The target was a putative bacterial transcriptional regulator of the ArsR family.

Target sequence: MRGMEDAPRTVLDERQVNLIGKALAEPRRRQILKEIGSASEPTPCGAVAQRHPVSAATLSHHMKELERAGLVRMCRQGKFVFLVLQRDVLNAYLAQLAEI

Starting minibinder sequence: MIKMEYLEFEESVGMSIYKLEKDGKEYIVEAFSFYKNENGELEVNFFKFLADEEDDPDNEMSTVYLESEEDYDDPEKMAEIIKKALEQ

Predicted structure:
């Protein structure tokens, strides 16, 4: 009998829940997440810049807020940075928010 | 006349930073690392804004295309490619 059917879940503390909420409040960041989440491969930062005509400083700020919240992992390979949606974190946030 | 100087590589989002002087004004150029676009071209997107402005100009992205990936690894060559594009 498999008594361990529940996989370990990501559990978010209140600080991270607040960071995710702040990150999701900004429409641009939600659009970025949608693009990254729809991709089958890690997304280059330059490709996101092409789709979002804002300054590099603004884009960098959005990416750092998403990374700080744990919603995006920034994979660095030399001079290249790729973005990966952390879907387990997003799902944990939604699940914990649904408990209200 | 345009003079460009490589300043640094910003690792958090992968972009090369240059100082640009044109017609007595100083600008900052921020160029993201290249990627292969839908047409198979090696695309570099970059922004240019006045060095003394805290808020970046909206929507004035420029694009250059590399002939080889090795061009990107040489900051002086990248500066020359961008400089040529801006002199147009």
């Amino acid at each position: 009998m498999r008594g361990m059917e529940d996989a370990p879940r990501t559990v978010l503390d209140e600080r991270q829940v607040n960071l995710i909420g702040k990150a999701l409040a900004e429409p641009r960041r939600r659009q970025i997440l949608k693009e990254i989440g729809s991709a089958s491969e890690p997304t280059p930062c330059g490709a996101v810049a092409q789709r979002h005509p804002v300054s590099a400083a603004t884009l960098s700020h959005h990416m750092k807020e998403l990374e700080r919240a744990g919603l995006v992992r920034m994979c660095r390979q030399g001079k290249f940075v790729f973005l990966v949606l952390q879907r387990d974190v997003l799902n944990a946030y939604l699940a914990q928010l649904a408990e209200i | 006349m345009i003079k460009m100087e490589y300043l640094e590589f910003e690792e958090s989002v992968g972009m090369s930073i240059y100082k640009l002087e044109k017609d007595g004004k100083e600008y900052i150029v921020e160029a993201f690392s290249f990627y292969k676009n839908e047409n198979g071209e090696l695309e570099v997107n970059f922004f240019k804004f006045l060095a003394d402005e805290e808020d970046d100009p909206d929507n004035e992205m420029s694009t250059v295309y590399l002939e080889s990936e090795e061009d990107y690894d040489d900051p002086e060559k990248m500066a020359e490619i961008i400089k040529k594009a801006l002199e147009q």

Nothing was measured at the bench; all structures and effects on binding were predicted by a model.

Trial 1 made the swap E43L, and all told, the variant was predicted to bind about as well as the starting design. Binder E43, on strand 5, had only grazed target Q50, and leucine made no lasting contact. The pose shifted, trading some contacts elsewhere for others. The starting design remained the parent sequence, the base for the next swap.

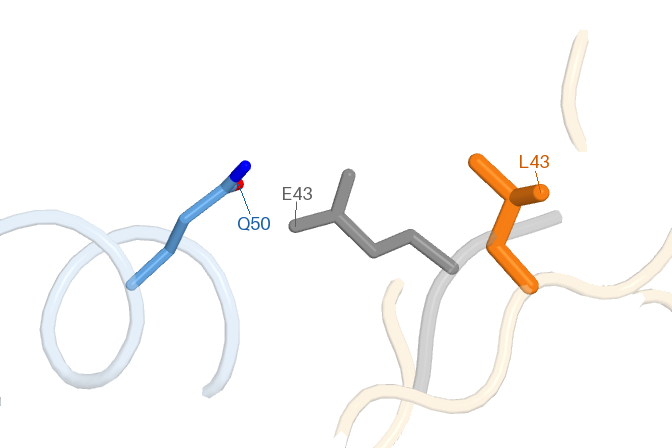
E43L beside target Q50, with the old side chain in gray, the new one in orange and the target in blue. Each close-up shows one of several predicted models, with close polar atoms joined by dashes; some don't hold up in repeat predictions, and the text doesn't count them.

Trial 2 tested F9R, predicted to be looser than the parent sequence. Binder F9, on strand 1, had rested against target K79, and the arginine variant could not be placed reliably. A positive charge next to that lysine may have been repelled.

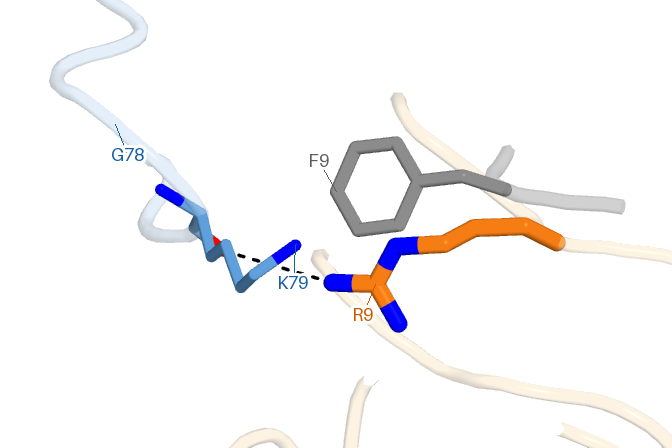
F9R with target G78 and K79.

In trial 3, the binder bearing F34Y was predicted to stick to the target better than the parent sequence. Both rings lay against target F80 from a binder loop. Tyrosine kept the aromatic contact and added a hydroxyl, though the contacts did not explain the gain. F34Y was carried forward.

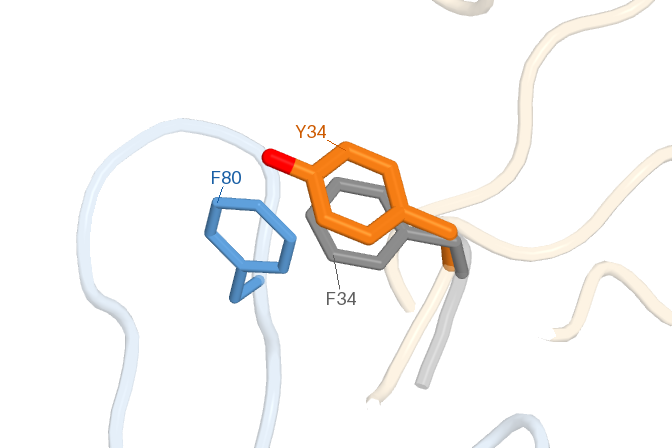
F34Y with target F80.

With N45M swapped in for trial 4, the design ended up a far weaker predicted binder. Binder N45, on strand 5, had hydrogen-bonded to the backbone of target G46 and leaned on target Q50. The variant had no dependable pose, plausibly because methionine lacks the amide that made this bond.

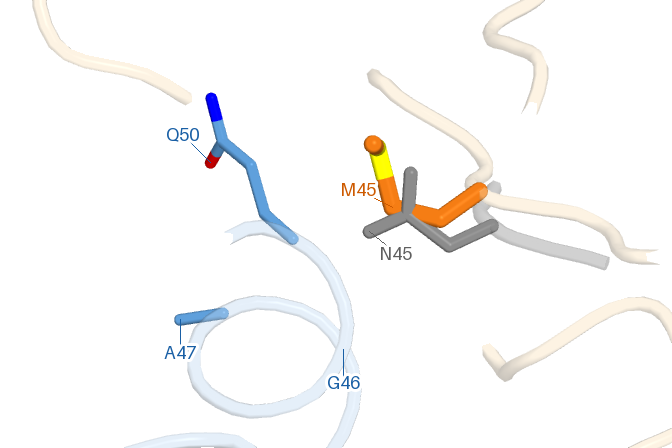
N45M with target G46, A47 and Q50.

All told, the Y35M variant of trial 5 was computed to bind far more weakly. Binder Y35, on strand 4, had covered target P44, G46 and A47, and with methionine the binder's placement became uncertain. These small residues probably offered a shallow surface that suited a flat ring better than a flexible chain.

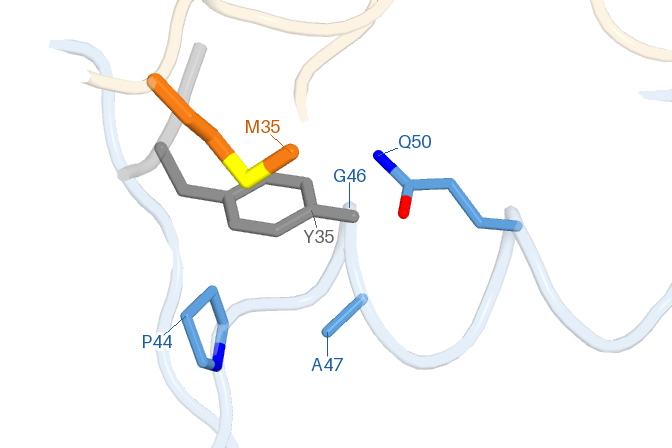
Y35M with target P44, G46, A47 and Q50.

Trial 6 tested S33W, predicted to be far looser than the parent sequence. Binder loop residue S33 had hydrogen-bonded to the backbone of target K79 and sat against target F80. No trustworthy pose emerged with tryptophan, which was probably too bulky for a spot so near the target's main chain.

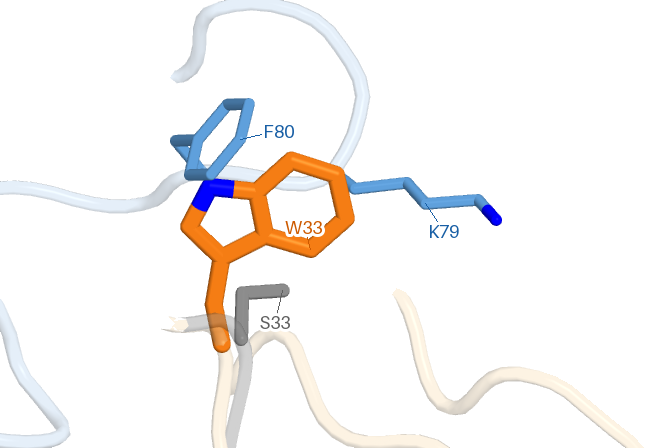
S33W laid onto the parent sequence's pose, with target K79 and F80.

In trial 7, the binder bearing S33G was expected to stick far worse than the parent sequence. Glycine removed the side chain that had met target K79 and F80, and again no reliable complex resulted. Smallness alone seemed insufficient: the hydroxyl probably mattered, and glycine may also have loosened the loop.

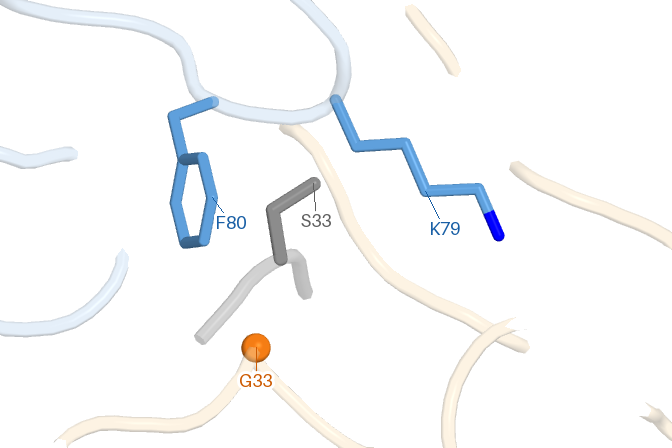
S33G with target K79 and F80.

With F49Q swapped in for trial 8, the design ended up a far stronger predicted binder. Binder F49, on strand 5, had made no persistent contact, and glutamine only brushed target S55, while binder F47 lost its contact with target V54. These changes did not account for so large a gain, although a polar side chain may have suited the edge of the interface better. F49Q joined F34Y in the parent sequence.

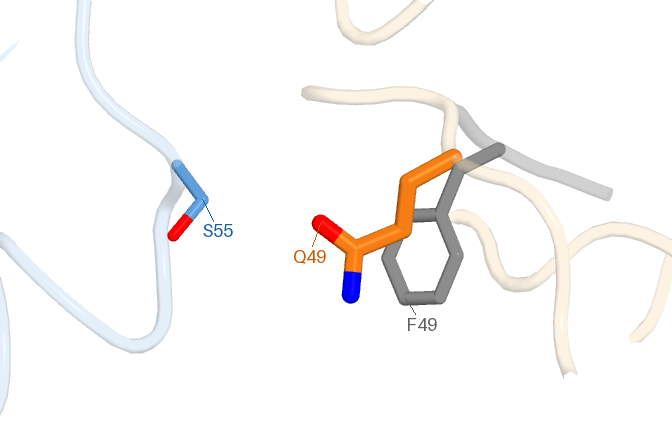
F49Q with target S55.

All told, the F32M variant of trial 9 was modelled as binding far more weakly. Binder F32, on strand 3, had pressed against target C45, G46 and A49. Methionine kept these neighbours and reached target L59, while the hydrogen bond from binder S12 moved from target K64 to S60. The ring's rigid shape may have mattered more than merely touching the same residues.

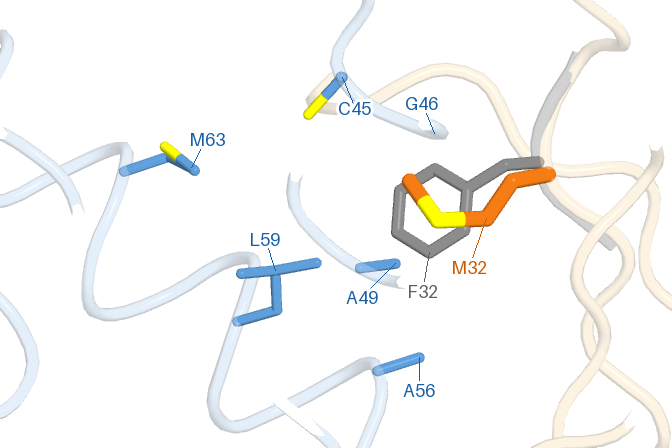
F32M with target C45, G46, A49, A56, L59 and M63.

Trial 10 tested S12L, predicted to be far looser than the parent sequence. In this binder loop, the backbone hydrogen bond to target R76 survived, but leucine could only lie against target K64, where serine had hydrogen-bonded. Binder N45 also lost a hydrogen bond to target Q50, and binder N59 no longer rested on target S55. The lost polar pairings probably contributed to the drop.

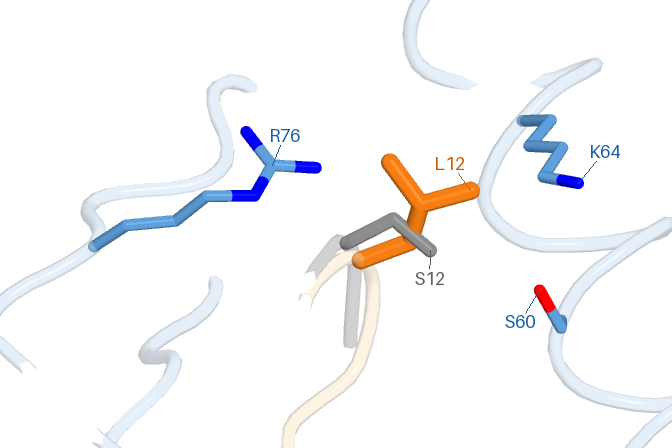
S12L with target S60, K64 and R76.

In trial 11, the binder bearing E43V was predicted to stick about as well as the parent sequence. Binder E43 by then hydrogen-bonded to target Q50, which valine scarcely reached. Binder Y35 picked up a hydrogen bond to that glutamine, perhaps compensating. The swap was not kept.

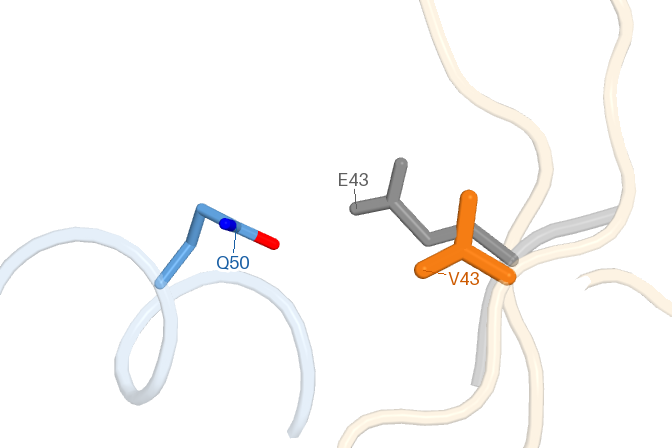
E43V with target Q50.

With M61H swapped in for trial 12, predicted binding ended up much like that of the parent sequence. Binder M61, on strand 6, had leaned on target Q50, whereas histidine only skimmed target A49 and Q50. The methionine contact seemed to contribute little, and the parent sequence stayed as it was.

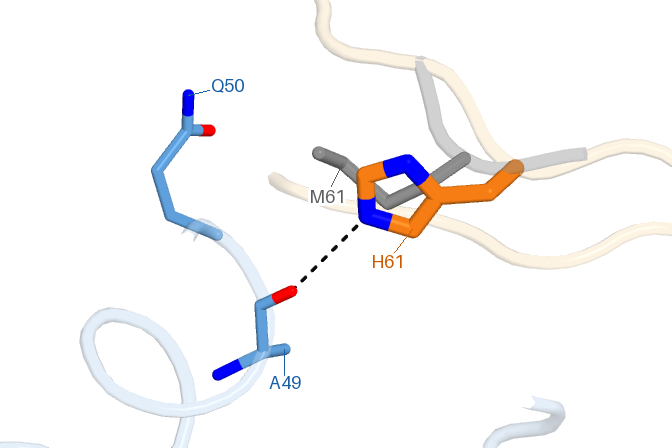
M61H with target A49 and Q50.

All told, the V13L variant of trial 13 was computed to bind more weakly. Binder loop residue V13 had sat against target S60, and leucine also reached target C45. Binder F32 and F47 gained contacts too, but the hydrogen bonds from binder S12 to target K64 and from binder N45 to target Q50 disappeared. The longer side chain may have nudged those partners apart.

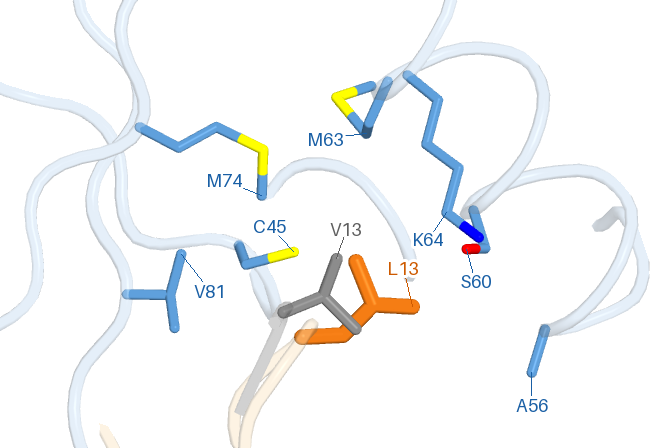
V13L with target residues including C45, S60 and K64.

Trial 14 tested V13F, predicted to be looser than the parent sequence. The ring extended beyond target S60 to M63, K64 and M74, yet the same hydrogen bonds were lost as with leucine. Extra bulk here appeared to cost more in polar contacts than it returned in packing.

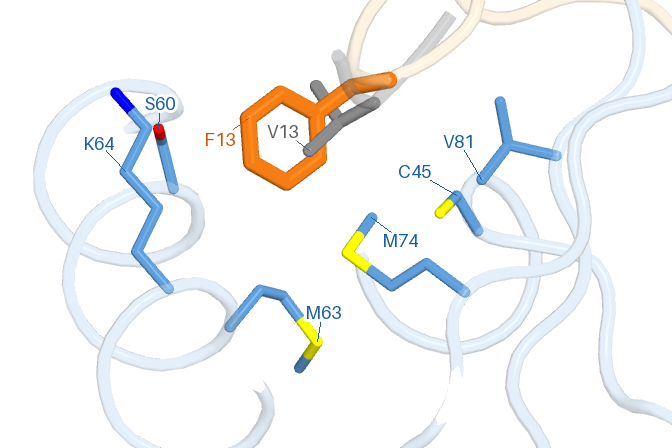
V13F with target residues including S60, M63, K64 and M74.

In trial 15, the binder bearing F47N was expected to stick worse than the parent sequence. Binder F47, on strand 5, had spanned target A49, S55 and A56. Asparagine just grazed target V54, and binder N45 lost its hydrogen bond to target Q50. A short polar side chain probably could not cover this patch.

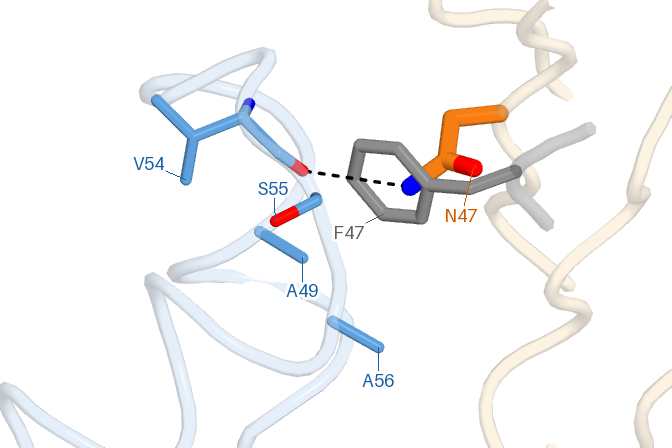
F47N with target A49, V54, S55 and A56.

With F47M swapped in for trial 16, the design ended up a weaker predicted binder. Methionine gave up the ring's contacts for glancing ones with target P53 and V54. Binder E30 and F32 made new contacts with target A56, but binder N45 lost its bond to target Q50 and binder N59 came off target S55. Hydrophobicity alone apparently could not replace the ring.

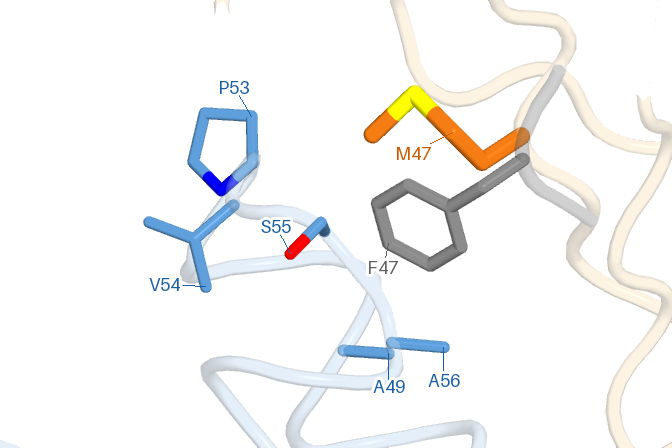
F47M with target A49, P53, V54, S55 and A56.

All told, the S33T variant of trial 17 was predicted to bind more strongly. Threonine kept serine's hydrogen bond to the backbone of target K79 and its contact with target F80, and also nestled against the lysine. Binder Y34 gained a hydrogen bond to target K79 as well. The added methyl group probably improved the fit while preserving the hydroxyl that tryptophan and glycine lacked. S33T was kept.

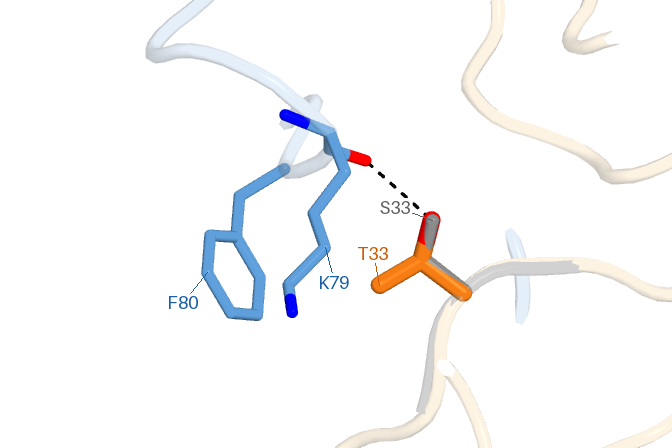
S33T with target K79 and F80.

The best design in the series was S33T+F34Y+F49Q, which had a confidently modelled interface and was predicted to bind far better than the starting design.

Final sequence: MIKMEYLEFEESVGMSIYKLEKDGKEYIVEAFTYYKNENGELEVNFFKQLADEEDDPDNEMSTVYLESEEDYDDPEKMAEIIKKALEQ

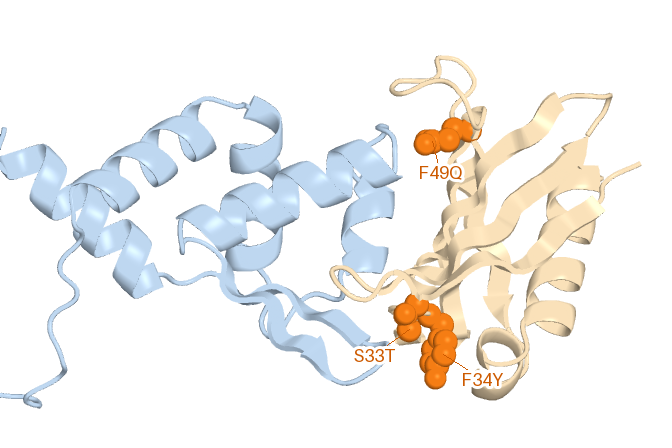
The whole final complex, with the target in pale blue, the binder in pale orange and the side chains of S33T+F34Y+F49Q as orange spheres.

The predictions favored aromatic rings over the target's small residues: binder F32 on target C45, G46 and A49, binder Y35 on target P44, G46 and A47, and binder F47 on target A49, S55 and A56. They also favored compact hydrogen-bonding side chains, with binder S12 facing target K64, binder N45 facing target G46 and Q50, and binder T33 at the backbone of target K79. Tyrosine was preferred to phenylalanine at binder position 34, beside target K79 and F80, and glutamine was strongly preferred to it at position 49. Binder positions 43 and 61 tolerated the swaps tried.

The changes to avoid, by these predictions, were replacing the rings at binder positions 32, 35 and 47, even with methionine, and removing the polar groups at 12, 33 and 45. It was also better to keep valine at binder position 13 than to enlarge it, and to keep phenylalanine at position 9 than to put arginine next to target K79.